The target was bacterial aspartate 1-decarboxylase.

Target sequence: MERIMFRAKIHRATVTQADLDYVGSVTIDQDLLDAADILVNERVDIYNITNGNRLSTYALSGPRGSGVIGINGAAAHLVQPGDLVIIAAYGNFSEEEARTLEPRVVLVDAQNRILDLQPA

Starting nanobody, numbered sequentially along the chain: QVQLVETGGGLVQPGGSLRLSCTASGFIFIIRDMRWVRQAPGKGLEWLSGIDPFGRTTTYADSVKGRFTISRDNAKNTLYLQMNSLQPDDTAVYFCAAGPSGYGVRLEDLSVVDYWGQGTQVTVSS

Predicted starting complex, target first:
Amino acid sequence: MERIMFRAKIHRATVTQADLDYVGSVTIDQDLLDAADILVNERVDIYNITNGNRLSTYALSGPRGSGVIGINGAAAHLVQPGDLVIIAAYGNFSEEEARTLEPRVVLVDAQNRILDLQPA
Amino acid sequence: QVQLVETGGGLVQPGGSLRLSCTASGFIFIIRDMRWVRQAPGKGLEWLSGIDPFGRTTTYADSVKGRFTISRDNAKNTLYLQMNSLQPDDTAVYFCAAGPSGYGVRLEDLSVVDYWGQGTQVTVSS
């Protein structure tokens, strides 16, 4: 049996942009993508801590060190700049892989700079 | 500016020990897989050891297993290689290397390395 497992998150990141006129996606500082092992075009779930909204979208790369978290397209109705979010990634794992999986937690400061990378 | 600076090389007698250090700056050390690689005179690159960001997964080439120990100190942005029971065949330039970490990324895979150090010479001779 394959299991859908939480594998990584960027925890309590601050939304920096919300643009209704752009193609739907989330633009994420490439340093954050690297830390969480999230590829460009990979599905991510966004949990808005500030207002409780949840959405699914795909990741695009933003400039390294920029701290950008840009929610674009129709999803921009669900977030505002300054909101705190969790950006989560899931994967399909075999039973053996799932039992040995060590999910990644990326901790960030208020400017979305990486503070720490922790096993979940 | 990215820098990986190796120190601790030198001349040592057979059977001796050395500890290499590699200090990182200009990139986020704590999210990287780190590696030690050497190049003997007139030879290609030889991967020796790798370590994940957490310091929990370590791997070694058969040629150094049991003699070399990789470790890292994320608070100091520093990678280490403890080398024991050195032999003349260990004579080489030793490099540290940094690359992405992720599911399915193999520590021995040098094709994914982003950053290389300048290297430090280790000479094992009577």
């Amino acid at each position: 049996m394959e299991r859908i497992m939480f594998r990584a998150k960027i925890h309590r990141a601050t939304v920096t942009q919300a643009d209704l006129d752009y193609v739907g996606s989330v633009t994420i500082d490439q340093d954050l993508l690297d830390a969480a092992d999230i590829l460009v075009n990979e599905r991510v779930d966004i949990y808005n801590i500030t207002n409780g909204n949840r959405l699914s979208t795909y990741a695009l790369s933003g400039p390294r060190g920029s701290g950008v978290i840009g929610i674009n397209g129709a999803a921009a109705h669900l977030v505002q700049p300054g909101d705190l979010v969790i950006i989560a990634a899931y994967g399909n794992f075999s039973e053996e892989e799932a039992r040995t999986l060590e999910p990644r937690v990326v901790l960030v400061d208020a400017q979305n700079r990486i503070l720490d990378l922790q096993p979940a | 500016q990215v820098q990986l600076v190796e120190t601790g090389g030198g001349l040592v007698q057979p059977g001796g020990s050395l500890r290499l250090s590699c200090t990182a700056s200009g990139f986020i050390f704590i999210i990287r897989d780190m590696r030690w690689v050497r190049q003997a005179p007139g030879k290609g690159l030889e991967w020796l050891s790798g370590i994940d960001p957490f310091g929990r997964t370590t791997t070694y080439a058969d040629s150094v297993k049991g003699r070399f120990t990789i470790s890292r100190d994320n608070a100091k942005n520093t990678l280490y290689l403890q080398m024991n029971s050195l032999q003349p065949d260990d004579t080489a330039v030793y490099f540290c290397a940094a690359g992405p970490s992720g599911y399915g990324v193999r520590l021995e895979d040098l094709s994914v390395v982003d950053y290389w150090g300048q290297g430090t010479q280790v000479t094992v001779s009577s």

All structures and changes in binding described here were predicted by computation, and none was measured.

With R56K and S101A included, the first mutant was predicted to fall far short of its parent, the starting nanobody. In the parent, R56 in CDR2 formed a salt bridge with target E102, and S101 in CDR3 hydrogen-bonded to target R104. The mutant could not be placed reliably on the target. Alanine lacks serine's hydroxyl and lysine offers fewer hydrogen-bonding options than arginine, so either mutation could have contributed.

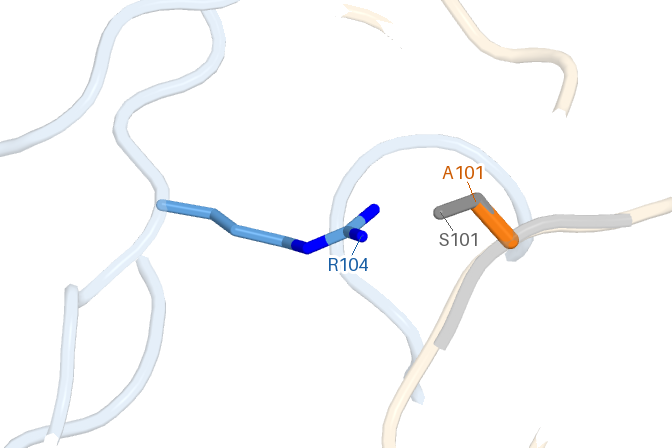
S101A near target R104, overlaid on the parent's pose, with the old side chain gray, the new one orange and the target's residues blue. Here and below, any dashes link polar atoms that lie close in one sampled model; the discussion ignores those that don't recur across predictions.

When I30F and I31V were made in CDR1, predicted binding went down sharply. Binder I30 had rested against target D116, while I31 touched both the target's helical D34 and A35 and its strand residue L117. No dependable complex emerged for the mutant, leaving open whether added bulk at 30 or lost bulk at 31 was responsible.

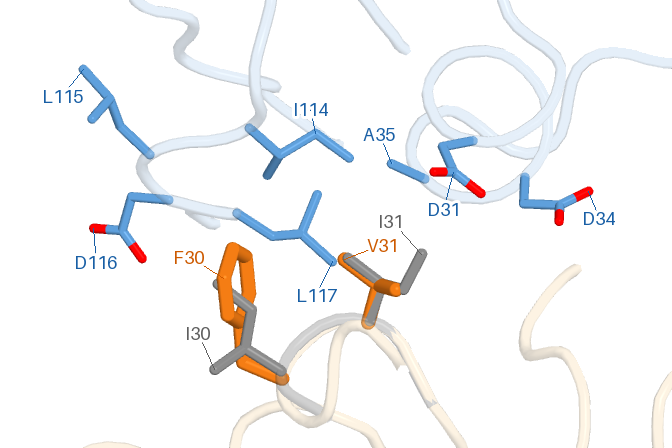
I30F and I31V overlaid on the parent's pose, near target D34, A35, D116 and L117.

I31H and P53I together made modelled binding much weaker. Binder P53, in CDR2, had only grazed target L117, whereas I31 lay against that leucine and the target helix. The mutant's position was uncertain. A polar imidazole may have suited the site of I31 poorly, or removing proline may have altered the shape of CDR2.

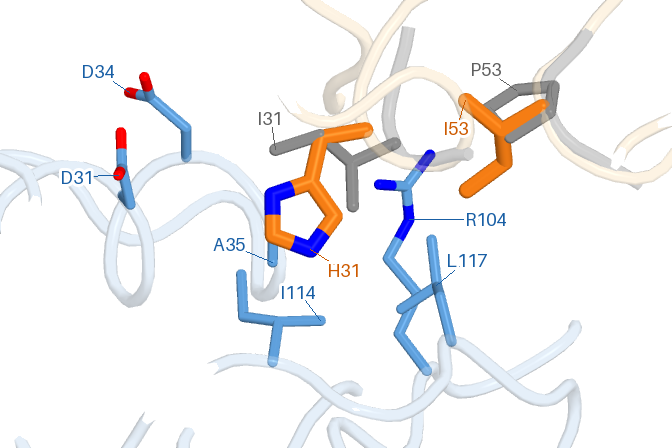
I31H and P53I overlaid on the parent's pose, near target D34, A35 and L117.

For this binder, the CDR3 pair P100V and G102H helped predicted binding. P100 had made no lasting contact, but V100 packed against target D34. G102 had only brushed target D37 and R104, but H102 hydrogen-bonded to D37. Both positions thus gained a hold on the target, and either could have supplied the benefit. This mutant became the parent.

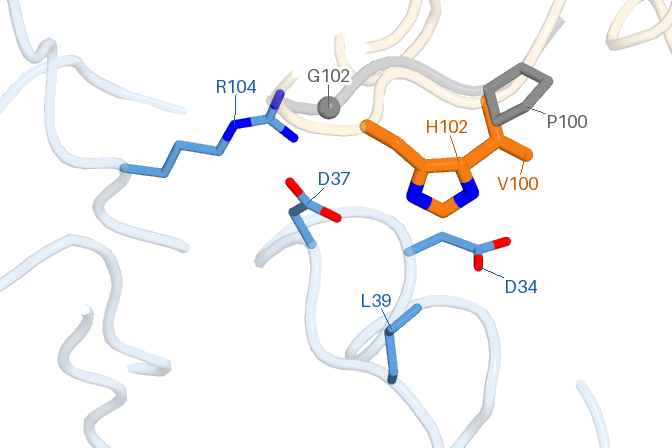
P100V and G102H with target D34, D37, L39 and R104.

Carrying I30R, the binder was expected to track the parent closely. Isoleucine's contact with target D116 gave way to arginine packing against target I114 and hydrogen-bonding to the backbone of I114 and L115. The new interactions apparently just offset the lost contact and the cost of ordering a long, charged side chain. The parent kept I30.

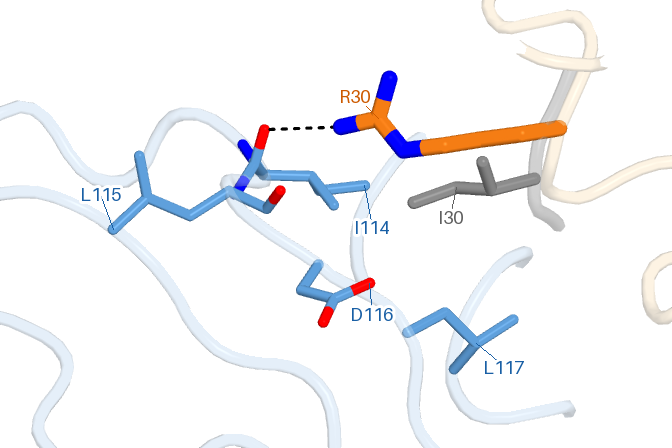
I30R beside target I114, L115, D116 and L117.

Once V100Y and Y103V were introduced in CDR3, computed binding dropped steeply. In the parent, V100 touched target D34, and Y103 lay against target F93 while making a backbone hydrogen bond to target D37. The mutant had no trustworthy docked arrangement. Tyrosine may have crowded position 100, or valine at 103 may have been too short to reach F93.

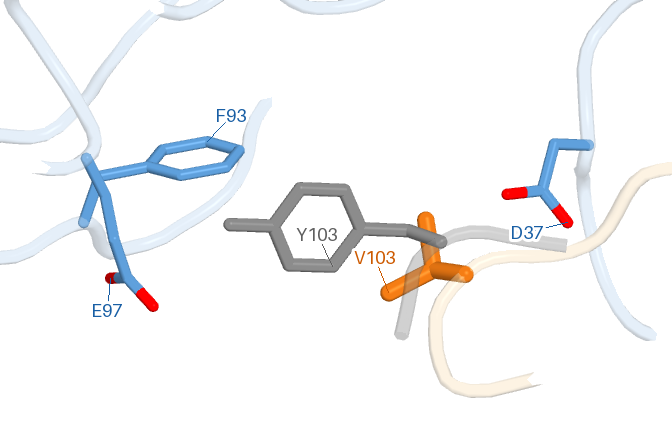
Y103V with target D37, F93 and E97.

F54D alone made predicted binding far weaker. The phenylalanine, in CDR2, had covered target strand residues L117, Q118 and P119. Although the mutant could not be positioned with confidence, the chemistry suggested a cause: a small, charged aspartate is costly to remove from water and replaces little of a ring's contact with leucine and proline.

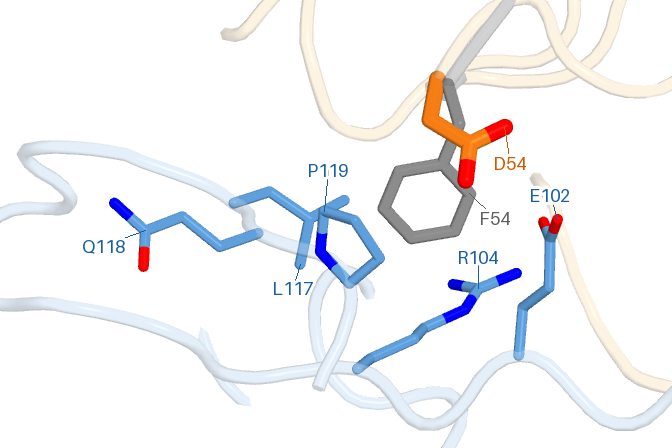
F54D overlaid on the parent's pose, near target L117, Q118 and P119.

The combination of R56K and V100R hindered binding in the model. Binder K56 still formed a salt bridge with target E102 and packed against it, but lost the contact that R56 made with target P119 in this parent. R100 replaced valine's packing against target D34 with a salt bridge. An exposed ion pair often gains little over contact with water, which may explain why adding one was not enough.

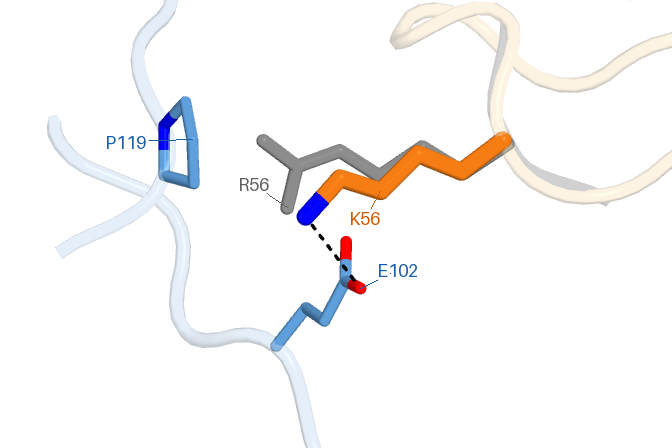
R56K with target E102 and P119.

With I30L and V100R in place, the binder was predicted to underperform the parent. Binder L30 touched target L117 instead of D116. R100 again paired with target D34, but here it also lay near the positive charge of target R64. Two losses sharing V100R cast suspicion on that arginine, although a second mutation accompanied it each time.

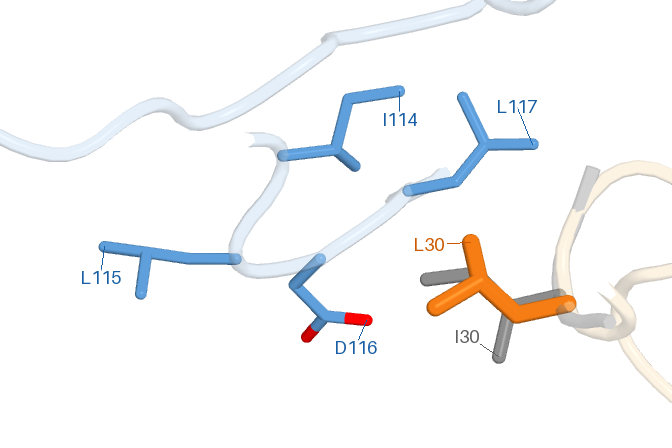
I30L beside target I114, L115, D116 and L117.

When I28W and R56K were combined, expected binding went down a long way. Binder I28, in CDR1, had rested on target helix residue D31, and R56 had engaged target E102 and P119. No reliable complex was obtained. Since K56 had preserved the salt bridge in an earlier mutant, crowding by the large tryptophan was a plausible but unproven explanation.

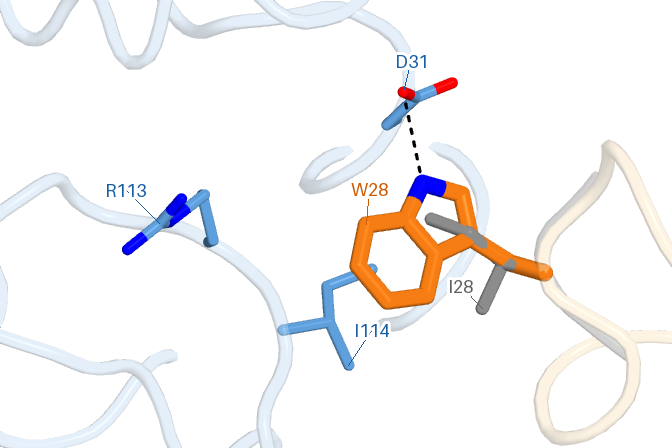
I28W with target D31, R113 and I114.

F54E and H102F made computed binding weaker. The binder adopted a different pose, in which neither new side chain held a consistent contact. Gone were the packing of F54 across target L117, Q118 and P119 and the hydrogen bond from H102 to target D37. Glutamate probably shared aspartate's difficulty at 54, and a phenyl ring at 102 could not donate a hydrogen bond.

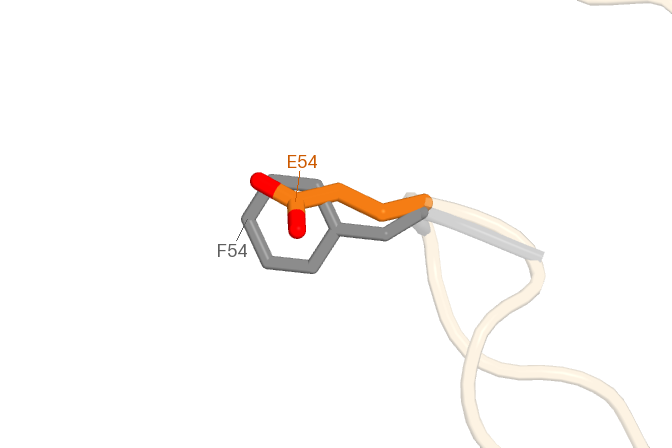
F54E with the parent overlaid on the new pose, and no target residue near enough to be drawn.

For this binder, F54W with Y103R helped modelled binding. W54 retained contact with target L117 and P119, reached target R104 and hydrogen-bonded to the backbone of L117. R103 kept tyrosine's backbone hydrogen bond to target D37 and its contact with target F93. Elsewhere, binder I31 gained contact with target I114, and binder D52 no longer lay close to the like-charged target E102. The indole's broader surface and NH donor offered the likeliest explanation, but the two mutations were not separated. Both were carried forward.

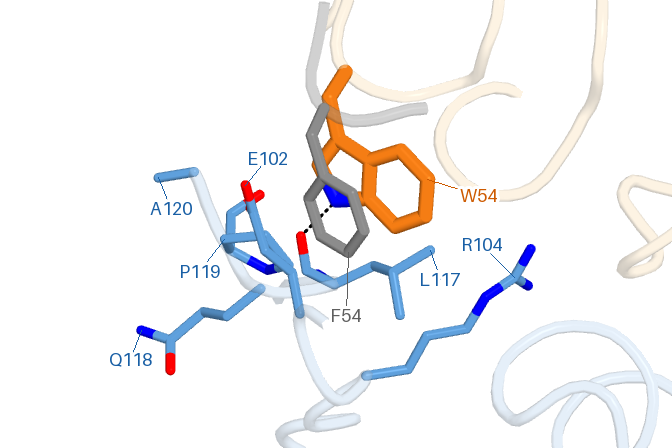
F54W with target R104, L117, Q118 and P119.

With I30F added, the binder was predicted to outbind the new parent. F30 kept the contact with target D116 and extended to target I114, while binder H102 lost some packing against target D37 but kept its hydrogen bond. A broad ring apparently spanned this patch better than isoleucine did. The result also pointed to I31V as the liability in the earlier pairing with I30F, though the parent had since changed. I30F was retained.

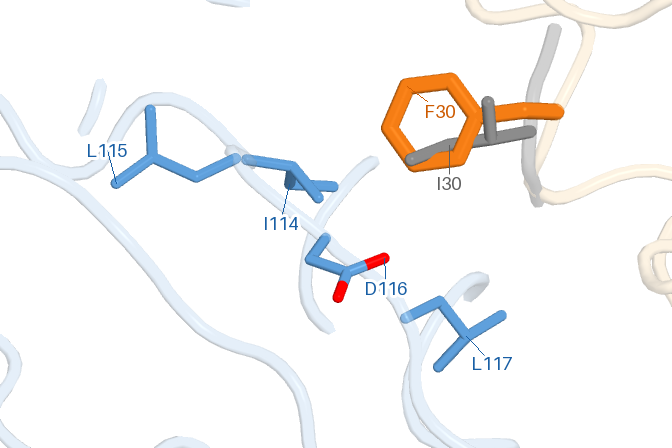
I30F beside target I114, L115, D116 and L117.

When W54D and H102Y were made, predicted binding fell heavily. Binder W54 had covered target R104, L117, Q118 and P119 and bonded to the L117 backbone, while H102 had bonded to target D37. The mutant found no convincing position. The loss echoed that of F54D, so aspartate alone might have accounted for it, and the effect of Y102 remained unknown.

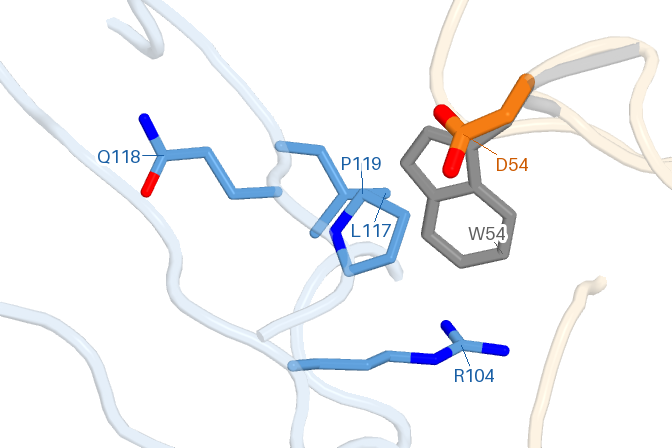
W54D overlaid on the parent's pose, near target R104, L117, Q118 and P119.

I31L and R56K made expected binding much weaker. In the parent, I31 fitted among target A35, I114 and L117, and R56 paired with target E102. The mutant's placement was too uncertain to reveal new contacts. Leucine matches isoleucine in size but branches differently, so the site may have been sensitive to shape, although lysine could have shared the blame.

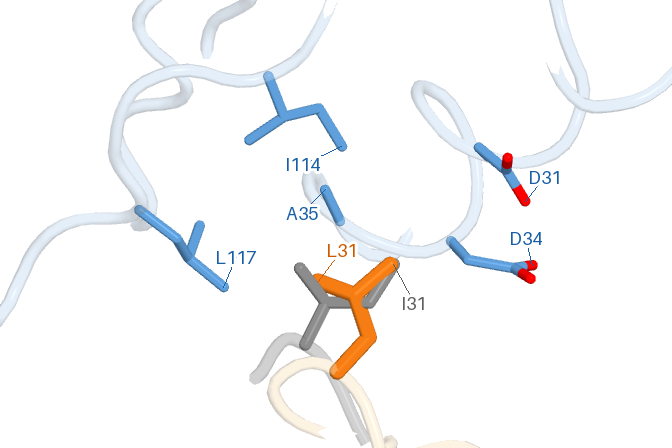
I31L with target D34, A35, I114 and L117.

The best design overall carried I30F, F54W, P100V, G102H and Y103R. Its interface was modelled with confidence, and it was predicted to bind far better than the starting nanobody.

Final sequence: QVQLVETGGGLVQPGGSLRLSCTASGFIFFIRDMRWVRQAPGKGLEWLSGIDPWGRTTTYADSVKGRFTISRDNAKNTLYLQMNSLQPDDTAVYFCAAGVSHRGVRLEDLSVVDYWGQGTQVTVSS

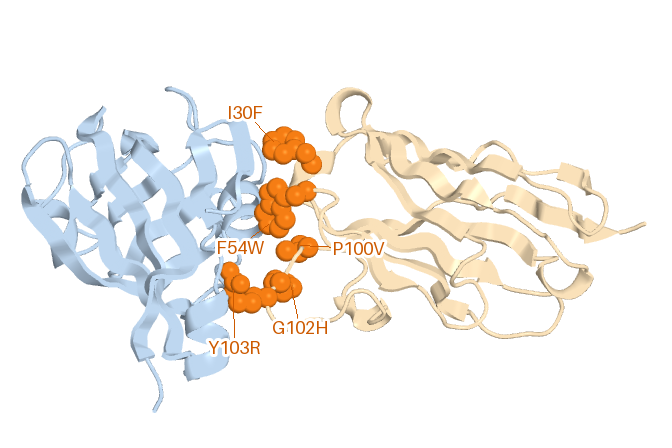
The whole final complex, with the target pale blue, the binder pale orange and side chains that differ from the start as orange spheres.

Taken together, the predictions favored a binder that covered the target's I114 to P119 segment with large, mostly nonpolar side chains: phenylalanine at 30, isoleucine at 31 and an aromatic ring at 54, where tryptophan could also bond to the target backbone. Around these, the favored design placed binder I28 and V100 against target D31 and D34, and paired binder R32 and R56 with target D34 and E102. In CDR3, it used the hydrogen-bonding side chains of S101 and H102 to engage target R104 and D37, and a long side chain at 103, arginine or earlier tyrosine, to reach target F93.

The clearest thing the predictions disfavored was an acidic residue at binder position 54. Mutants that replaced I31, put lysine at 56, or introduced bulky residues at 28 or 100 also lost predicted binding, as did those with isoleucine at 53, alanine at 101, phenylalanine or tyrosine at 102, or valine at 103. Those warnings were less certain, because each of these mutations appeared only alongside another.